# Fitting an antibody to the helix and strand of KhpA

A lysine on one helix of KhpA, an RNA-binding protein from Candidatus Chisholmbacteria, is touched by the CDR3 loops of both chains of this antibody Fv. Every structure and every verdict on binding here comes from computation, with nothing measured experimentally.

Target: MKPLLEHLLKSIADHPDAVTVSEQQDSTGTVVLNASVHPEDMGRVIGKQGRIINAIRTLVKVKALKAGQRVLINLNEPQKSPTESSQDSPPEPPQPPTPNPDHPPKS

Starting Fv: VH: EVQLVESGGALVQPGRSLRLSCAASGFTFSDYNMHWVRQAPGKGLEWVSGIISIINEAGYADSVKGRFTISRDNAKNSLYLQVNSLRAEDTALYYCVKEAPYSDYEIAGWIRLDYWGQGTLVTVSS VL: DIVMTQFPLSLPVTPGEPASISCRSSQSLLFSNGKNYLDWYLQKPGQSPQLLIYLASNRASGVPDRFSGSGSGTDFTLKISRVEAEDVGVYYCMQNALLFTFGQGTRLEIK

Here is the predicted structure of the unmutated complex.
């Protein structure tokens, strides 16, 4: 699964050298694939209305089905708490700056 | 609006073959993964096969592996299921099913089946 | 190979009463991301299946508040707080962990 996912992402990305995929097995026996892509490639990897990431996810699950293997794919934000998206309106802390404007990546 | 119209179901003898078709409209067909799900008369649902949008890859349930072949023709906005060596247990209403867009990247590995056709009936009887 | 088992298979109810449908999987559907990969579908008479509940507890768009899902791991429950005539049909649980497997279905009928 890892080589397949890595190949697909590198084929899509404008920055294939920034693509990384890690593979772990969790306590339930599920293969967890953690993928990271260059931030400029996120829209390309996701695709319009998620079409590209949906195709990738289903393909990996189809290949894993042949081995009877459950698979989970995370993209770029593996471990934000799901409950932090619920809003109860205290002001949130400032978000960290993501791009460095003093040293932007080459486009 | 999304429309999925299945056809090609028939009454056939065991061991024969059929080609099921699904005409898709109301969305960009080539962008979406597609599936077949069947329902035997008076029984539950069974996923049969799925096919990927971006490459020519497919998956099959064990019950149909080696006998059924899913395919798509993006130029015709059509999904197909070649059903060979039919058995009595293949008698079912066959649904063409579209995958939904996935907008929540935190729900990894979840696949939404959002639109189902009305089905085409295959009856296998001696 | 994940086997999905539903109880009961037939559920007659009086309108206005609550209803409860159980689903058991042969393997845990809880992933390390804290999500349970279990969906509920309703197939109304003469219609195609429609998604009711996804990831155990989330209502799909347009699904009334009287529908709720709960459970984790291998045991899941769909509840209808007050059954209406339009709720008749067959309810399926579906695992979304190893592609797809459906339960046998629970036929909800008005008594």
């Amino acid at each position: 699964m890892k080589p397949l996912l890595e190949h697909l992402l590198k084929s899509i990305a404008d920055h294939p050298d920034a693509v990384t995929v890690s593979e772990q097995q969790d306590s339930t026996g599920t293969v967890v694939l953690n993928a990271s892509v260059h931030p400029e490639d996120m829209g390309r990897v996701i695709g319009k209305q998620g079409r590209i990431i949906n195709a990738i996810r289903t393909l990996v699950k189809v290949k894993a089905l042949k081995a009877g293997q459950r698979v989970l794919i995370n993209l770029n934000e593996p471990q934000k708490s799901p409950t932090e998206s619920s809003q109860d309106s205290p002001p949130e802390p400032p978000q960290p700056p993501t791009p460095n404007p003093d040293h932007p990546p080459k486009s | 609006e999304v429309q999925l119209v299945e056809s090609g179901g028939a009454l056939v003898q065991p061991g024969r073959s059929l080609r099921l078709s699904c005409a898709a409209s109301g969305f960009t067909f080539s962008d979406y993964n597609m599936h077949w799900v069947r329902q035997a008369p008076g029984k539950g649902l069974e996923w049969v096969s799925g096919i990927i949008s971006i490459i020519n890859e497919a998956g099959y349930a064990d019950s149909v592996k080696g006998r059924f072949t899913i395919s798509r023709d993006n130029a015709k906005n059509s999904l197909y299921l070649q059903v060979n060596s039919l058995r009595a247990e293949d008698t079912a209403l066959y649904y063409c099913v579209k995958e939904a867009p996935y907008s929540d990247y935190e729900i990894a590995g979840w696949i939404r089946l959002d639109y189902w056709g009305q089905g085409t009936l295959v009856t296998v009887s001696s | 190979d994940i086997v999905m088992t539903q109880f009961p298979l037939s559920l007659p109810v009086t309108p206005g009463e609550p209803a409860s449908i159980s689903c058991r999987s042969s393997q845990s559907l809880l992933f390390s991301n804290g999500k349970n990969y279990l969906d509920w579908y309703l197939q109304k008479p003469g219609q195609s299946p429609q998604l009711l509940i996804y990831l155990a507890s989330n209502r799909a768009s347009g699904v009334p508040d009287r529908f709720s899902g709960s459970g984790s791991g291998t045991d899941f429950t769909l509840k209808i707080s007050r059954v209406e005539a339009e709720d008749v049909g067959v309810y399926y649980c579906m695992q979304n962990a190893l592609l797809f497997t459906f339960g046998q279905g629970t036929r909800l009928e008005i008594k």

Numbering runs sequentially along each chain. That lysine is target Lys61, and it hydrogen-bonds to the backbones of heavy-chain Gly109 and light-chain Asn96. Each candidate is built on, and compared with, the template, meaning the best design up to that point.

## 1. Light-chain A97Q and L99I

With A97Q and L99I in CDR-L3, the modelled interface deteriorates. Ala97 grazes target Lys61 and Arg70, while Leu99 rests against Lys61, Val62 and Leu65. The candidate has no reliable pose, and the two effects cannot be separated.

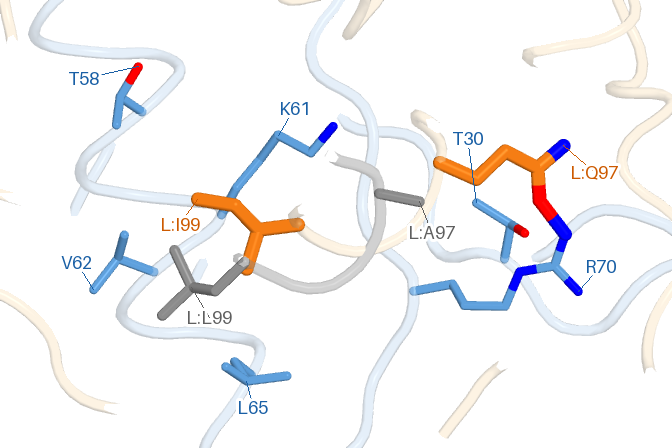
Light-chain A97Q and L99I near target Lys61, Leu65 and Arg70, with old side chains gray, new ones orange and target residues blue. Throughout, dashed lines are the polar contacts of just the one model drawn; some don't hold up in repeat predictions, and the text doesn't count them.

## 2. Heavy-chain H35Q, light-chain N33S

Heavy-chain H35Q with light-chain N33S badly underperforms in silico. His35 in CDR-H1 only brushes target Thr58, as Asn33 in CDR-L1 does Leu72. Such faint contacts do not explain why a dependable pose is lost.

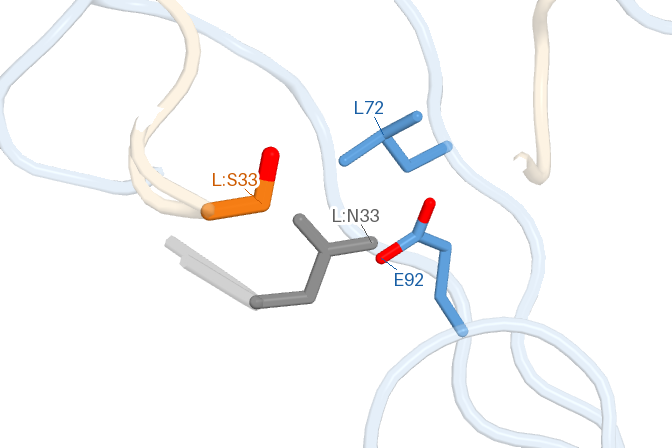
Light-chain N33S near target Leu72 and Glu92.

## 3. Light-chain A97F

A97F alone is predicted to be very harmful. The alanine lightly touches target Lys61 and Arg70, and phenylalanine leaves the pose uncertain. Together with the glutamine candidate, this suggests little room for a larger side chain.

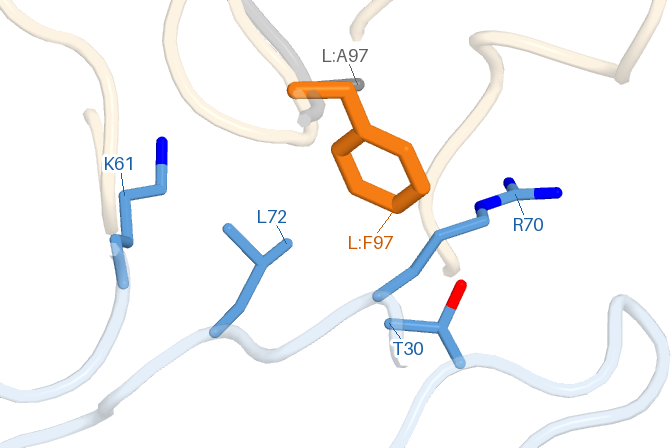
Light-chain A97F near target Lys61 and Arg70.

## 4. Heavy-chain I52Y

The modelled interface deteriorates sharply with I52Y in CDR-H2. Isoleucine lies against Ala55, Thr58 and Leu59 on the target helix. Tyrosine gives no trustworthy pose, probably because its ring is too bulky for that close fit.

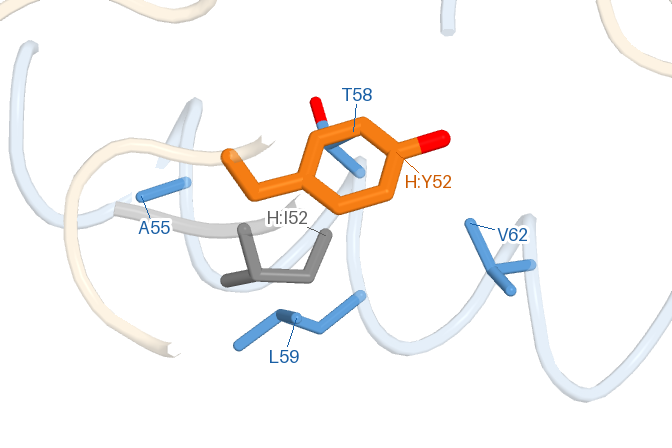
Heavy-chain I52Y beside target Ala55, Thr58 and Leu59.

## 5. Heavy-chain Y32W, E99Y and E106Q

Y32W, E99Y and E106Q together underperform in silico by a wide margin. Tyr32 skims target Gln49, Glu99 hydrogen-bonds to Thr58, and Glu106 has no lasting contact. The candidate cannot be placed reliably. Losing the Glu99 bond is a plausible cause, but it is not tested alone.

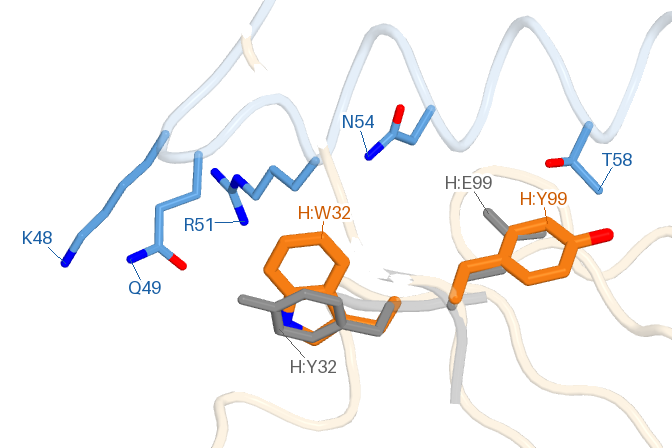
Heavy-chain Y32W and E99Y, laid onto the earlier pose, near target Gln49, Arg51 and Thr58.

## 6. Heavy-chain G109M

G109M in CDR-H3 is predicted to be helpful. Glycine offers only a backbone hydrogen bond to target Lys61. Methionine keeps it and adds contact with Arg57 and Lys61 on the helix and Val71, Leu72 and Ile73 on the strand. Its flexible, nonpolar side chain likely fills space between the two.

The pose shifts, heavy-chain Tyr102 reaches target Ile53, and light-chain Asn96 adds hydrogen bonding to Lys61. This becomes the template.

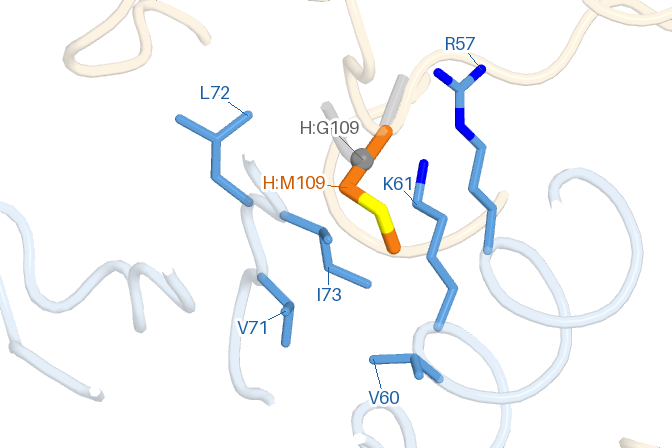
Heavy-chain G109M among target Arg57, Lys61, Val71, Leu72 and Ile73.

## 7. Heavy-chain I111L, light-chain L29V

Pairing heavy-chain I111L with light-chain L29V makes the modelled interface deteriorate severely. Ile111 sits against target Thr58 and Lys61, while Leu29 just reaches Arg70. No firm pose remains. Both substitutions are conservative, so exact shape may matter at one or both positions.

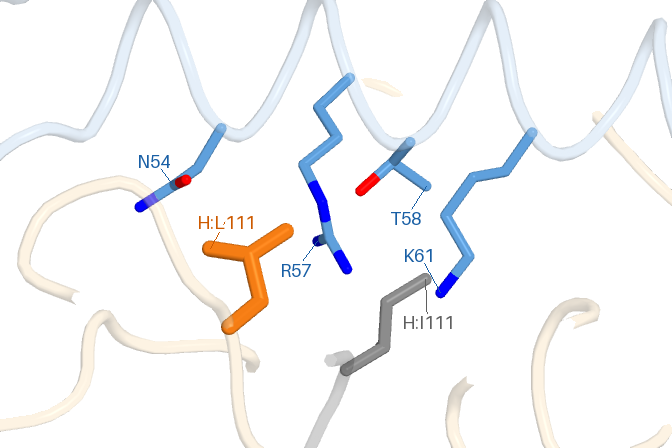
Heavy-chain I111L near target Thr58 and Lys61.

## 8. Light-chain L99W

The prediction for L99W is strongly harmful. Leucine nestles against target Lys61, Val62 and Leu65, whereas tryptophan yields no credible pose. The patch is largely nonpolar, but an indole is probably too big for it.

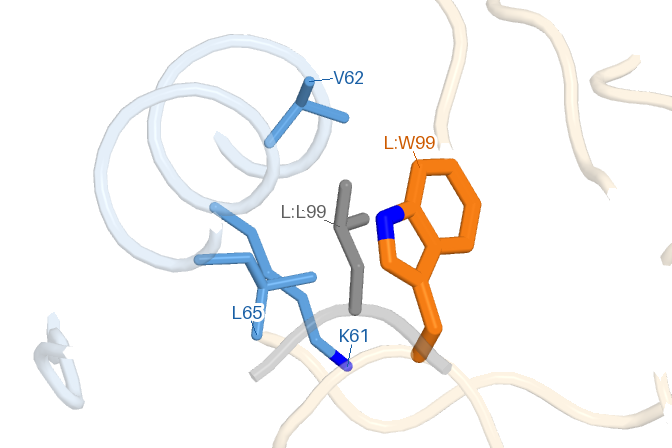
Light-chain L99W beside target Lys61, Val62 and Leu65.

## 9. Heavy-chain Y105I and A108M

Y105I and A108M, both in CDR-H3, outperform the template in silico. Tyr105 has no steady contact, but isoleucine reaches target Leu75. Ala108 only skims Arg57, Leu72 and Ile73, whereas methionine presses against Ile53 and Ile73 and bonds to Arg57 through its backbone.

The pose shifts again. Burying more hydrophobic surface is the likely benefit, though neither substitution can claim it alone. Both are carried forward.

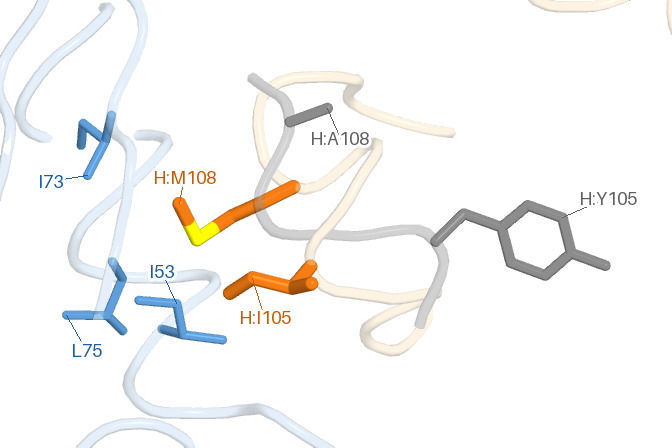
Heavy-chain Y105I and A108M by target Ile53, Ile73 and Leu75, with the old binder laid onto the new pose.

## 10. Heavy-chain I52V and A100S, light-chain L99I

The modelled interface improves with heavy-chain I52V and A100S plus light-chain L99I. Val52 keeps isoleucine's contacts with target Ala55, Thr58 and Leu59. Ser100 only grazes Asn54, losing alanine's backbone hydrogen bond. Ile99 retains Lys61 and Leu65 but gives up Val62.

The gains appear elsewhere: heavy-chain Tyr32 now leans on and hydrogen-bonds to target Arg51, and heavy-chain Pro101 meets Gly50. These may explain the result. All three substitutions enter the template, and the tolerance of L99I here points toward A97Q as the trouble in candidate 1.

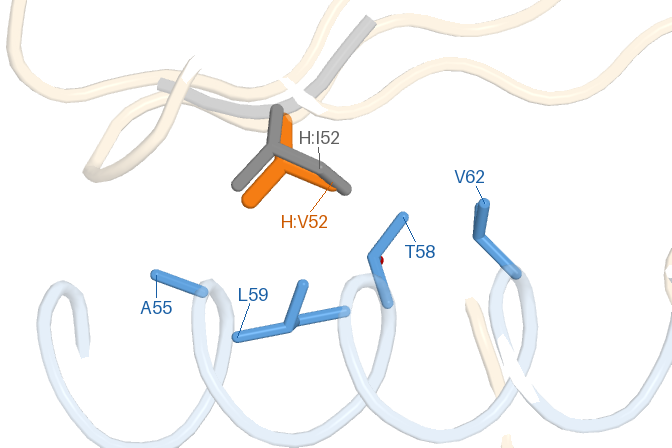
Heavy-chain I52V by target Ala55, Thr58 and Leu59, with the old binder laid onto the new pose.

## 11. Heavy-chain G59R and Y102N, light-chain Y54I

Heavy-chain G59R and Y102N with light-chain Y54I are predicted to be highly harmful. Gly59 and Tyr54 merely brush target Val62 and Pro94, respectively. Tyr102 lies against Arg57 and bonds to it through backbone and side chain. That makes Y102N a suspect, but with no settled pose the blame stays open.

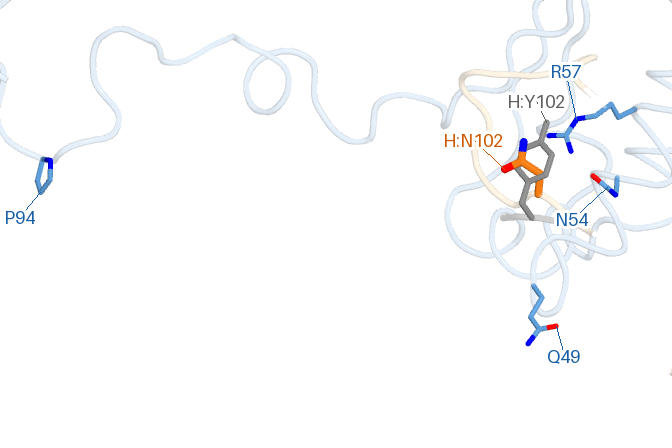
Heavy-chain Y102N near target Asn54 and Arg57.

## 12. Light-chain L30S

L30S in CDR-L1 is predicted to be harmless. A glancing contact with target Arg70 becomes a backbone hydrogen bond, which brings no net benefit. The template keeps leucine.

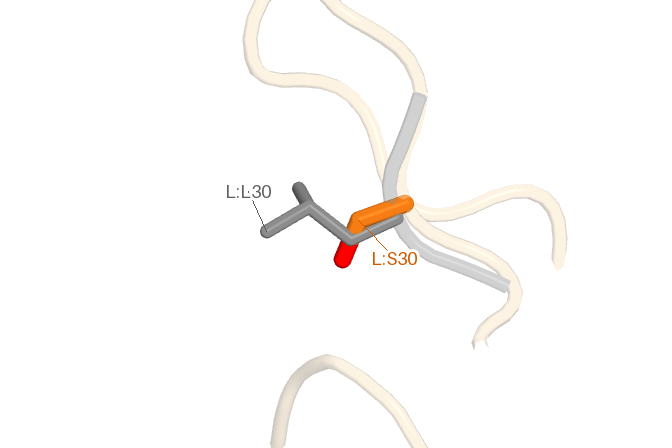
Light-chain L30S, with the old binder laid onto the new pose and no target residue close enough to draw.

## 13. Light-chain L98N

With L98N, the modelled interface holds level. Leucine rests on target Arg70, while asparagine only skims Leu65, Gln69 and Arg70. Heavy-chain Tyr102 and Asp104 also lose backbone bonds to Arg57. The contacts do not explain why this costs so little, and the template is unchanged.

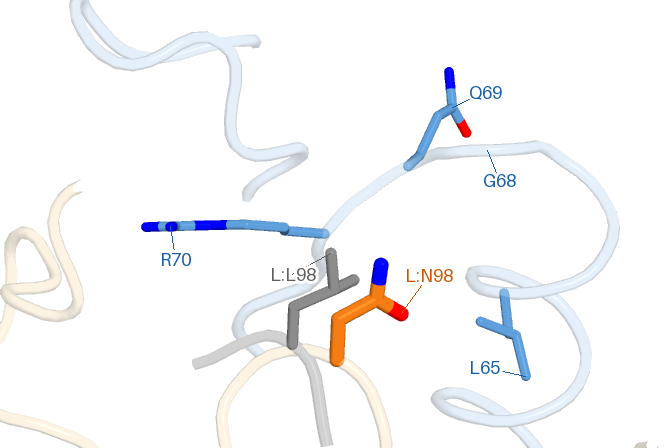
Light-chain L98N near target Leu65, Gln69 and Arg70.

## 14. Heavy-chain V52I

The reversion V52I matches the template in silico. Both side chains cover target Ala55, Thr58 and Leu59. Heavy-chain Glu99 gains packing against Thr58, while heavy-chain Ser103 loses its bond to the Gly50 backbone. Valine stays, although I52V probably did not drive candidate 10.

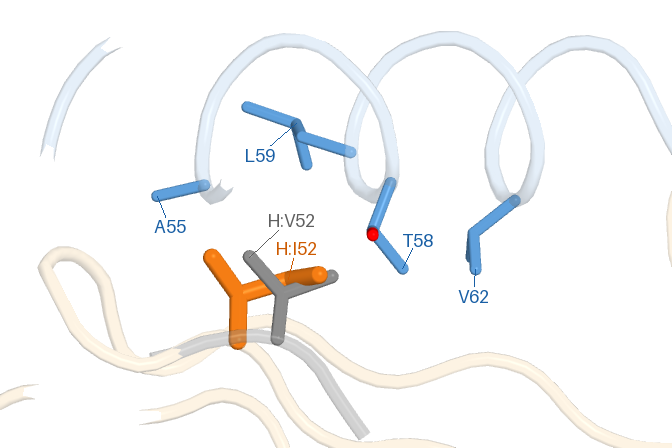
Heavy-chain V52I beside target Ala55, Thr58 and Leu59.

## 15. Heavy-chain Y102F

Y102F underperforms in silico. Phenylalanine keeps the backbone bond to target Arg57 but loses tyrosine's side-chain bond and packing there. Heavy-chain Ser103 also lets go of Gly50. Since only a hydroxyl is removed, that group probably helps hold the ring and loop in place.

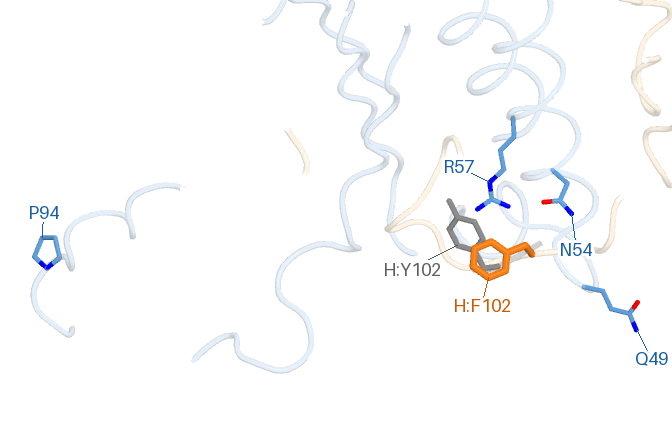
Heavy-chain Y102F near target Asn54 and Arg57.

## 16. Heavy-chain Y115A, light-chain S61T

Heavy-chain Y115A with light-chain S61T leaves the modelled interface about as good as before, despite a shifted pose. Position 115 has no stable target contact either way, and Thr61 loses serine's faint touch on target Pro96. Both look peripheral, and neither is kept.

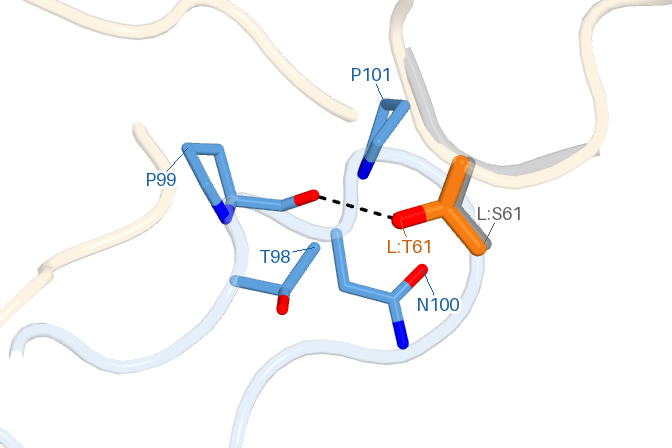
Light-chain S61T near target Thr98, Pro99 and Asn100, with the old binder laid onto the new pose.

## What this target wants

Candidate 10 is the best overall, with a confidently modelled interface that is predicted to be far better than the starting one. It carries heavy-chain I52V, A100S, Y105I, A108M and G109M, plus light-chain L99I.

Final Fv: VH: EVQLVESGGALVQPGRSLRLSCAASGFTFSDYNMHWVRQAPGKGLEWVSGIVSIINEAGYADSVKGRFTISRDNAKNSLYLQVNSLRAEDTALYYCVKESPYSDIEIMMWIRLDYWGQGTLVTVSS VL: DIVMTQFPLSLPVTPGEPASISCRSSQSLLFSNGKNYLDWYLQKPGQSPQLLIYLASNRASGVPDRFSGSGSGTDFTLKISRVEAEDVGVYYCMQNALIFTFGQGTRLEIK

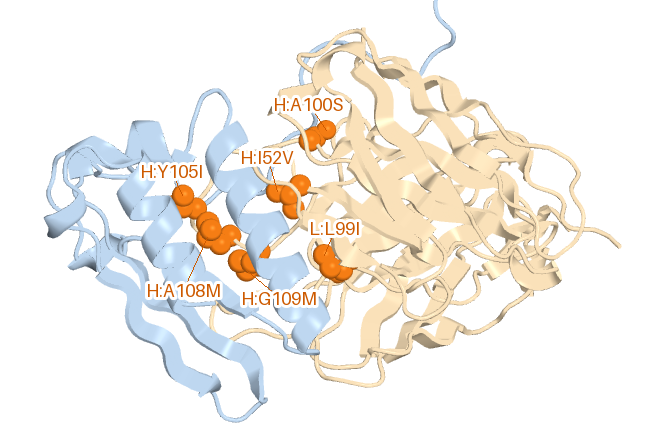
The final complex, with the target pale blue, the binder pale orange and the side chains that differ from the start as orange spheres.

The predictions favor nonpolar CDR-H3 side chains reaching between the target's helices and strand. Heavy-chain Met109 against Val71, Leu72 and Ile73 has the clearest support. Heavy-chain Ile105 and Met108, tested as a pair, extend the coverage to Ile46, Ile53 and Leu75.

Along the helix, the models favor compact aliphatic residues: valine or isoleucine at heavy-chain 52, and leucine or isoleucine at light-chain 99. Target Arg57 prefers tyrosine to phenylalanine at heavy-chain 102. The best model also retains heavy-chain Asp31 and Glu57 in salt bridges to Arg51 and Lys63, heavy-chain Asn33 and Glu99 bonded to Thr58, and heavy-chain Ile111 and light-chain Asn96 against Lys61.

The predictions disfavor large aromatic rings at heavy-chain 52 and light-chain 97 and 99, where the fit appears to leave no room for them.